# A minibinder for a DinB-like domain-containing protein

The target was a DinB-like domain-containing protein from the Terrabacteria group.

Target sequence: MTQRPSRDEYFDYYEQYIGLVGEGSVTEWLTKQLASTTELLSDIPEEQANYRYAEGKWTLKEVIGHISDNERVMSYRLLRIARGDKTPLAGYDQDEFMNGATFQEWSLSQIIEDYISVRRATLALLRGLSDEAWLRIGVANGGNISARALAYIIAGHEIHHLNIVQDKYLGK

Starting binder sequence: MTEAERQKAYQYFMSEKLFMLDEIDEGREGLTEEQYKAKKQEAKEFMAEKMKRFFSGEETMESIKAELEAFKKKLFA

Co-folded model of the target and the binder:
């Protein structure tokens, strides 16, 4: 099972996400998150899912949609890098993605279904990786990044945003 | 410059850019849409220029770090 990436496998910026992931296998973390996140969201009324805690901030549905969009981008990078593709990969702008998205037109149930589908695709990809593939280094957004760093970013980025959801959206 | 040094420099520039963009997002409530977009664009342009000057040898990392601190002070004033 994959060990935590060393600091030279990712931008310092990503430490804020990777550092949130506790001990144990990252694939076990991603699996546990699928269950716990789905449970957390299952009882939220639609009105609360449309809540913005301040002007200009995303709704709860948009935050969850962003988690799924980020996972798609990071798992795409992970796929290419794990396959040995050395092509430099673009960054993305989360505001541009949100402007192009329609998450406000979705029900919370549809947002959750999207999240589940994306996480299951990620887990299926990760199940097939050799130990060597996990360690491969590619280039994304101008810097070196390993396949395993990307998996940790997916897990930690979700932890980061769900901490905000619980604090700012759910009052916990 | 070694490859390790080059990679460390890229890491620094991209990280600082992303941190500034996050800080602009944290202050979103007090900005119009136009002000928000302008601040993000200004931060991106500043970092792109400094990265270019560093890798071309026109400016040292020490000088850039000092300029970045001054720029952030003005941007978030």
């Amino acid at each position: 099972m994959t060990q935590r990436p060393s600091r030279d496998e990712y931008f310092d910026y990503y430490e804020q996400y990777i550092g949130l992931v506790g001990e144990g296998s990252v694939t076990e973390w991603l699996t546990k998150q699928l269950a716990s996140t789905t449970e957390l969201l299952s009882d939220i009324p639609e009105e609360q899912a449309n809540y913005r805690y301040a002007e200009g901030k995303w709704t709860l549905k948009e935050v969850i949609g962003h988690i799924s969009d980020n996972e798609r981008v990071m798992s795409y990078r992970l796929l290419r890098i794990a396959r040995g593709d050395k092509t430099p990969l673009a960054g993305y702008d989360q505001d541009e993605f949100m402007n192009g998205a329609t998450f406000q037109e979705w029900s919370l149930s549809q947002i959750i279904e999207d999240y589940i589908s994306v996480r299951r695709a990620t887990l299926a990809l990760l199940r097939g990786l050799s130990d060597e593939a996990w360690l491969r280094i590619g280039v994304a957004n101008g810097g070196n990044i390993s396949a395993r760093a990307l998996a940790y970013i997916i897990a930690g980025h979700e932890i980061h945003h769900l901490n905000i959801v619980q604090d700012k959206y759910l009052g916990k | 410059m070694t490859e390790a040094e080059r990679q460390k420099a890229y890491q620094y520039f991209m990280s600082e850019k992303l941190f500034m963009l996050d800080e602009i997002d944290e202050g979103r409530e007090g900005l119009t849409e136009e002000q928000y977009k302008a601040k993000k664009q200004e931060a991106k342009e500043f970092m792109a220029e400094k990265m270019k000057r560093f890798f071309s040898g026109e400016e040292t990392m020490e000088s850039i770090k000092a300029e970045l601190e001054a720029f952030k002070k003005k941007l978030f004033a």

Every structure and binding outcome here came from computational prediction, and none was measured.

## The first helix and the target's aromatic residues

Step 1 put histidine in place of Met14 and lysine in place of Glu26, both in the binder's first helix. Following these substitutions, the target was predicted to be bound far worse than by the starting design, which remained the working design. Met14 had rested against target Phe11, while Glu26 had only grazed target Lys57. The variant had no reliable pose, so a poorly fitting ring or repulsion between lysines were only possible explanations.

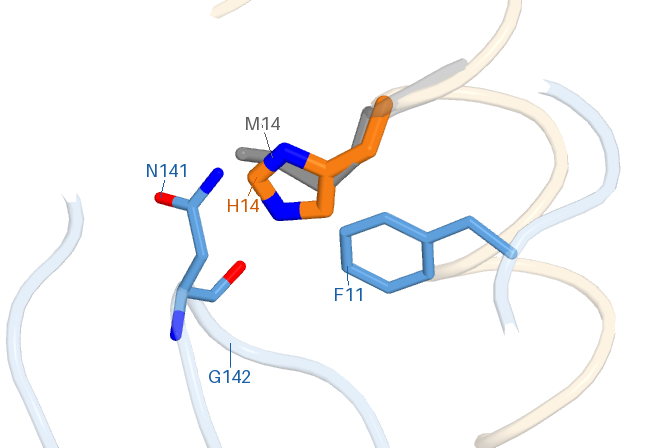
Histidine in place of Met14, overlaid on the earlier pose near Phe11, Asn141 and Gly142, with the old side chain gray, the new one orange and target residues blue. Only one of the repeated predictions is pictured each time, with dashes for its possible hydrogen bonds; the text follows the consensus of the predictions, so the two can differ.

In step 2, following the substitution of glutamine for Leu18 in the same helix, the binder was predicted to bind far more weakly. Leu18 had packed against target Tyr13, and the variant could not be placed confidently. A polar amide was probably a poor replacement for a hydrophobic side chain against that ring. Leucine stayed.

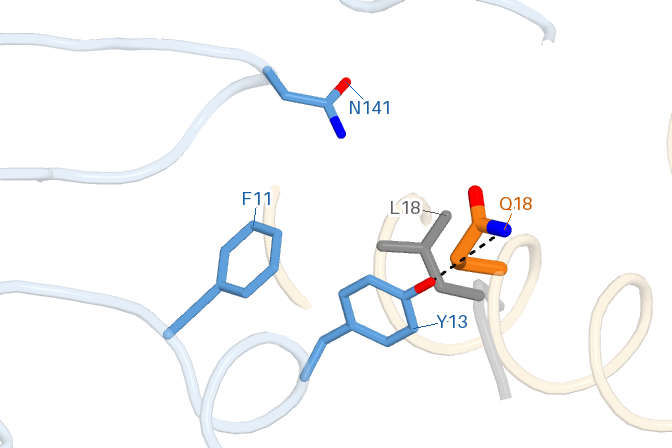
Glutamine in place of Leu18, with target Phe11, Tyr13 and Asn141.

Step 3 put glutamine in place of Met14 and, in the second helix, arginine in place of Lys40. Owing to this pair, the modelled complex strengthened, and the variant became the working design. Gln14 kept the packing on target Phe11 and added hydrogen bonds to target Asn141, including its backbone, which methionine's side chain could not offer. Lys40 had formed a salt bridge with target Asp95; Arg40 packed against that residue and bridged to Asp93 instead. Nearby, binder Asp25 gained a hydrogen bond to target Gln94 and no longer crowded Asp95 with a like charge. Either substitution could have supplied the gain.

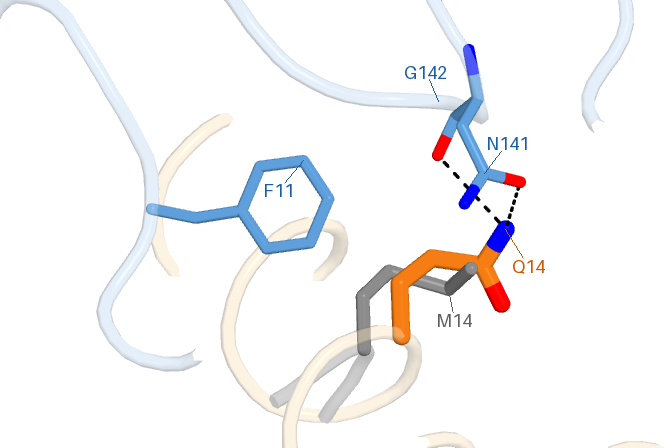
Glutamine in place of Met14, with target Phe11, Asn141 and Gly142.

Step 4 tried valine in place of Ser15 and glutamine in place of Asp22, both in the first helix. Following these, predicted binding was far worse than for the working design, which was kept. Ser15 had hydrogen bonded to the backbone of target Tyr13, and Asp22 had both hydrogen bonded to and packed against that tyrosine. Valine has no hydroxyl and glutamine is longer than aspartate, so either might have upset this arrangement, though no dependable pose emerged to check.

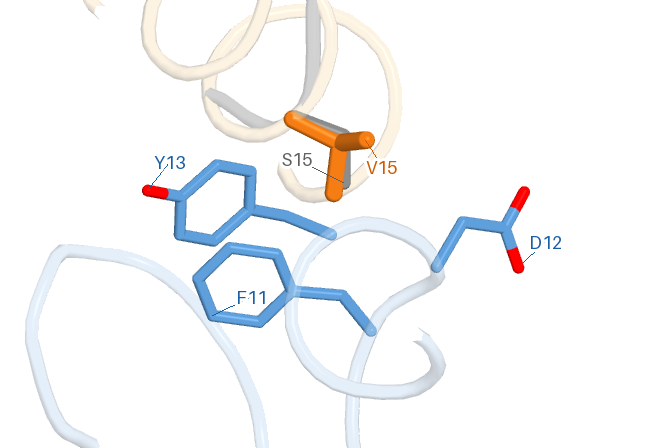
Valine in place of Ser15, overlaid on the earlier pose near target Phe11, Asp12 and Tyr13.

## Around the target's Asp93 and Asp95

Step 5 placed phenylalanine at both Tyr10 in the binder's first helix and Lys44 in its second. Following this, the binder was expected to bind far more weakly, and both substitutions were dropped. Tyr10 had only brushed target Gly142, whereas Lys44 had made salt bridges with target Asp93 and Glu96. Losing that positive charge seemed the likelier cause, but the paired change and an uncertain pose left it unproven.

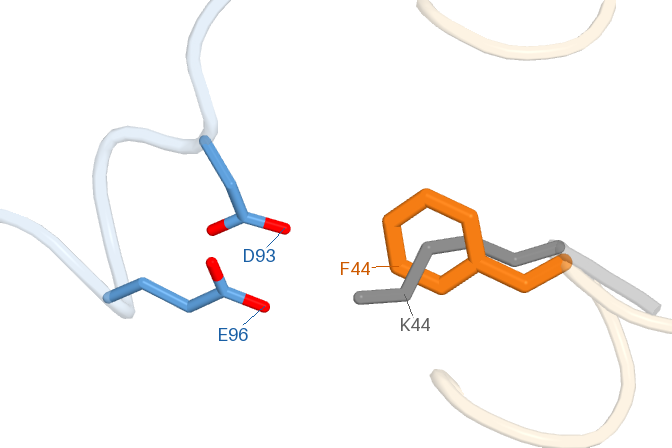
Phenylalanine in place of Lys44, overlaid on the earlier pose near target Asp93 and Glu96.

Step 6 put arginine in place of Asp25 in the first helix. Owing to this single substitution, the predicted complex strengthened, giving a new working design. The backbone hydrogen bond to target Lys57 survived, the hydrogen bond to Gln94 gave way to packing, and Arg25 formed a salt bridge with target Asp95. A long, positive side chain plausibly suited this acidic patch better than another carboxylate, even though binder Arg40 stopped packing on Asp95.

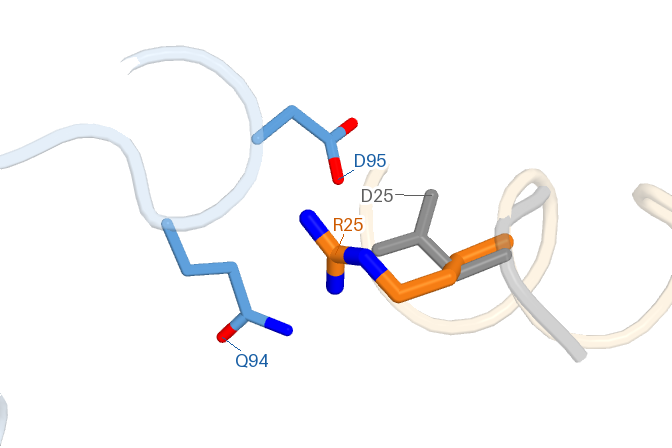
Arginine in place of Asp25, with target Gln94 and Asp95.

In step 7, following histidine in place of Arg25 and arginine in place of Tyr36 in the second helix, the target was predicted to be bound worse than by the working design. His25 kept the backbone bond to target Lys57 and packed on Trp58, but offered Asp95 a hydrogen bond instead of a salt bridge. Tyr36 had packed against and hydrogen bonded to Asp95; Arg36 did neither and sat near the like charge of Lys57. Both changes could have weakened the hold on Asp95, and neither was kept.

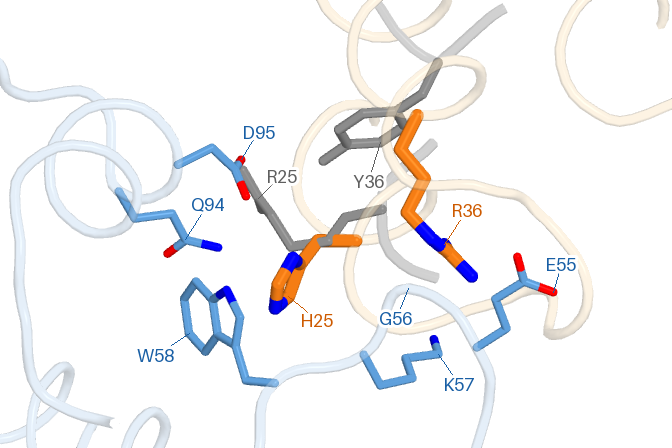
Histidine in place of Arg25 and arginine in place of Tyr36, with target residues including Lys57, Trp58, Gln94 and Asp95.

## Along the first helix, from the target's Asn144 to Lys57

Step 8 put histidine in place of binder Gln11 and isoleucine in place of Asp22. Following these, the binder was predicted to bind far more weakly and was set aside. Gln11 had lain against target Phe11 and Gly143 while hydrogen bonding to the backbone of Asn144. Isoleucine could not reproduce Asp22's hydrogen bond to target Tyr13, but without a trustworthy pose its effect could not be separated from the histidine's.

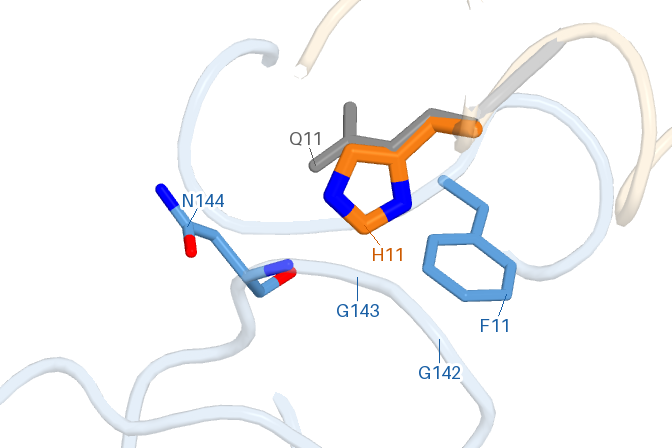
Histidine in place of Gln11, overlaid on the earlier pose near target Phe11, Gly143 and Asn144.

Step 9 put glutamate in place of Gln11 and serine in place of Glu29. Owing to the pair, the modelled complex strengthened, and both were carried forward. Glu11, nearly the same shape as glutamine, made the same contacts with target Phe11, Gly143 and Asn144. Glu29 had packed on target Ala54, while Ser29 only skimmed that loop. The contacts did not explain the gain.

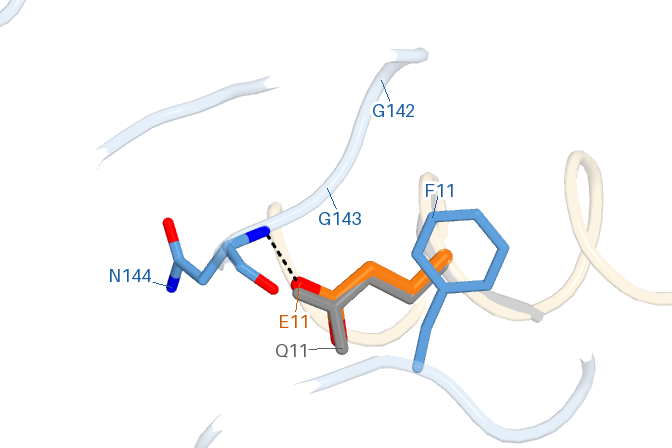
Glutamate in place of Gln11, with target Phe11, Gly142, Gly143 and Asn144.

In step 10, following aspartate in place of binder Glu26, the target was predicted to be bound about as well as by the working design, so glutamate stayed. Both residues hydrogen bonded to target Lys57 through their backbone, which probably made side-chain length unimportant.

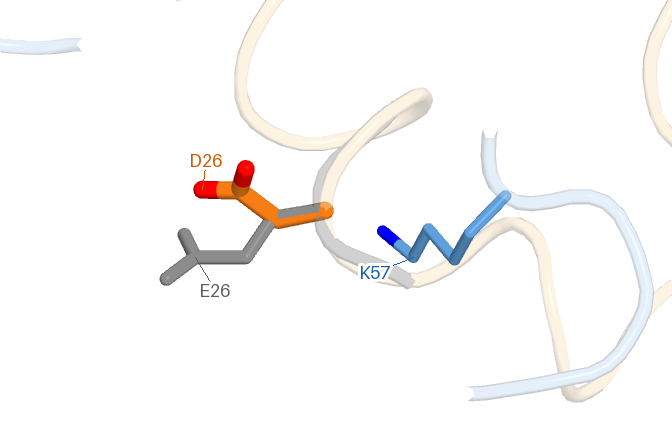
Aspartate in place of Glu26, with target Lys57.

In step 11, following threonine in place of binder Gly27, the binder was expected to bind about as strongly as before. Neither residue made lasting contact with the target, consistent with the neutral result. Glycine was retained.

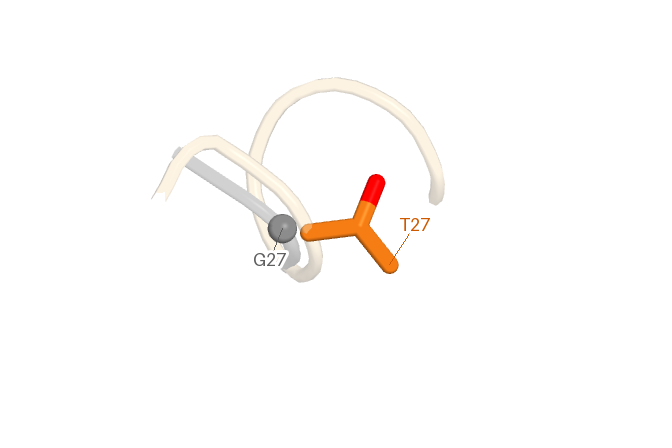
Threonine in place of Gly27, with no target residue close enough to draw.

## The acidic patch and the Phe11 region

Step 12 put lysine in place of binder Arg25 and asparagine in place of Arg40. Owing to these, the predicted complex weakened greatly, and both arginines stayed. Arg25 had formed a salt bridge with target Asp95, and Arg40 by then bridged to both Asp93 and Asp95. Lysine preserved the charge, but asparagine was shorter and neutral, making it the more natural suspect. No convincing pose was found, and neither change was tested alone.

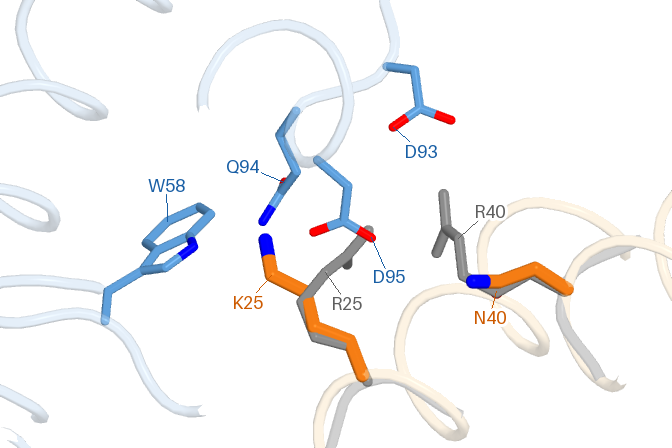
Lysine in place of Arg25 and asparagine in place of Arg40, overlaid on the earlier pose near target Trp58, Asp93, Gln94 and Asp95.

Step 13 tried glutamate in place of binder Gln14 and leucine in place of Lys44. Following these, predicted binding was worse than for the working design, which stood. Glu14 still packed on target Phe11 but lost the hydrogen bond to the Asn141 backbone, perhaps because a carboxylate cannot donate one. Leu44 gave up the salt bridge with target Asp93 and found no stable replacement. Either loss could have mattered.

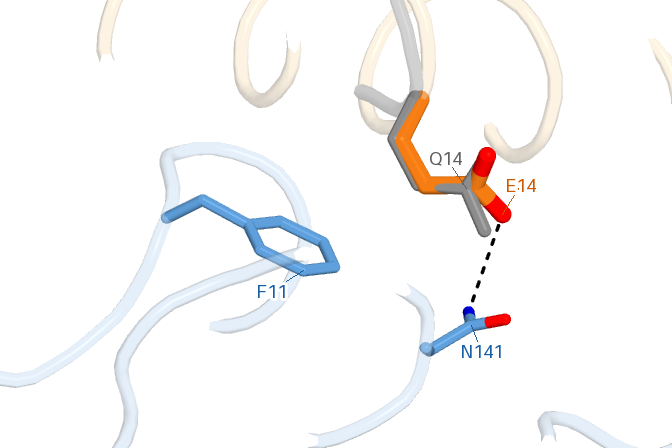
Glutamate in place of Gln14, with target Phe11 and Asn141.

In step 14, following asparagine in place of Leu18, the binder was predicted to bind far more weakly, so leucine remained. Leu18 had been packing against both target Phe11 and Tyr13. As with glutamine there, the pose became unreliable, suggesting that these rings needed a hydrophobic partner.

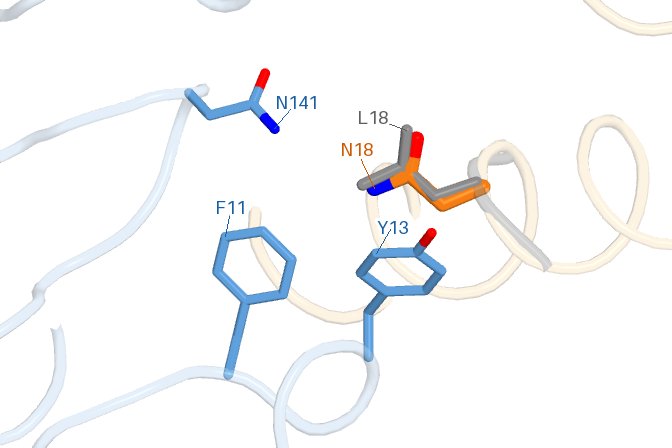
Asparagine in place of Leu18, overlaid on the earlier pose near target Phe11, Tyr13 and Asn141.

Step 15 put lysine in place of binder Glu11 and aspartate in place of Ser29. Owing to these, the modelled complex weakened greatly, and neither was adopted. Lys11 still touched target Phe11 but traded Gly143 and the Asn144 backbone for target Tyr10 and the Asp8 backbone. Binder Leu18 also lost its packing on Phe11. Asp29 packed on target Ala54, as glutamate once had, so the rearrangement around Lys11 seemed the likelier cause, although it was not isolated.

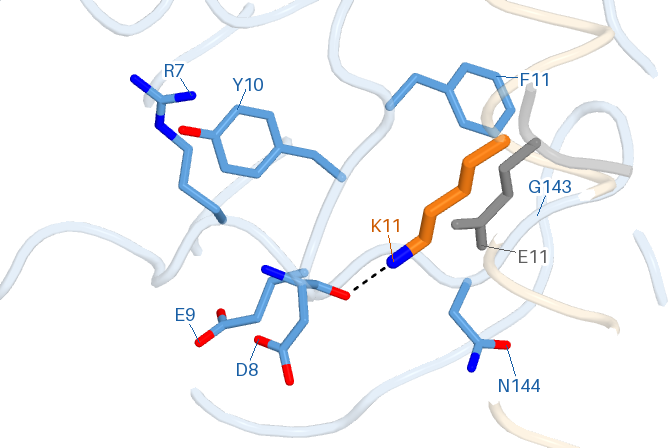
Lysine in place of Glu11, with target residues including Asp8, Tyr10, Phe11, Gly143 and Asn144.

## What this target wants from a binder

The best design came from step 9 and carried Glu11, Gln14, Arg25, Ser29 and Arg40. It was predicted to bind far better than the start, with a confidently modelled interface.

Best binder sequence: MTEAERQKAYEYFQSEKLFMLDEIREGRSGLTEEQYKAKRQEAKEFMAEKMKRFFSGEETMESIKAELEAFKKKLFA

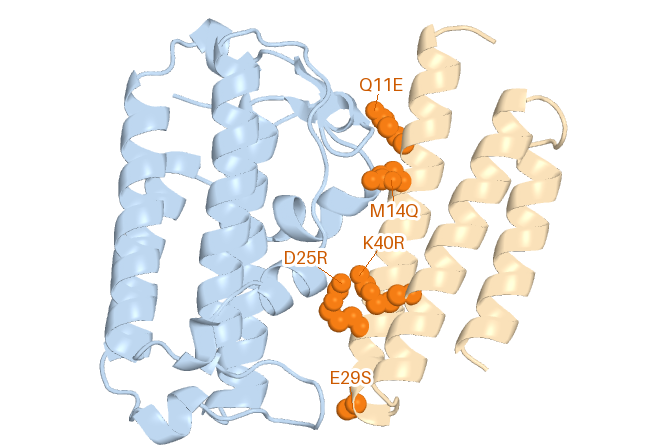
The whole final complex, with the target pale blue, the binder pale orange and side chains that differ from the start as orange spheres.

The predictions favored hydrophobic packing against the target's Phe11 and Tyr13, supplied by binder Leu18 and the untested Phe19. Hydrogen bonding side chains surrounded that patch: Ser15 and Asp22 at target Tyr13, and Gln7, Glu11 and Gln14 along the target backbone from Asn141 to Asn144. At the target's Asp93 and Asp95, they favored long, positive side chains, namely binder Arg25, Arg40 and Lys44, supported by Tyr36. Binder position 26 tolerated a shorter acid, and position 27 tolerated threonine.

The predictions argued most directly against polar amides at binder position 18 and for arginine over aspartate at 25. More tentatively, since these changes came in pairs, they disfavored histidine or lysine at 11, histidine or glutamate at 14, replacing Ser15, Asp22 or Tyr36, and removing the positive charge at 40 or 44.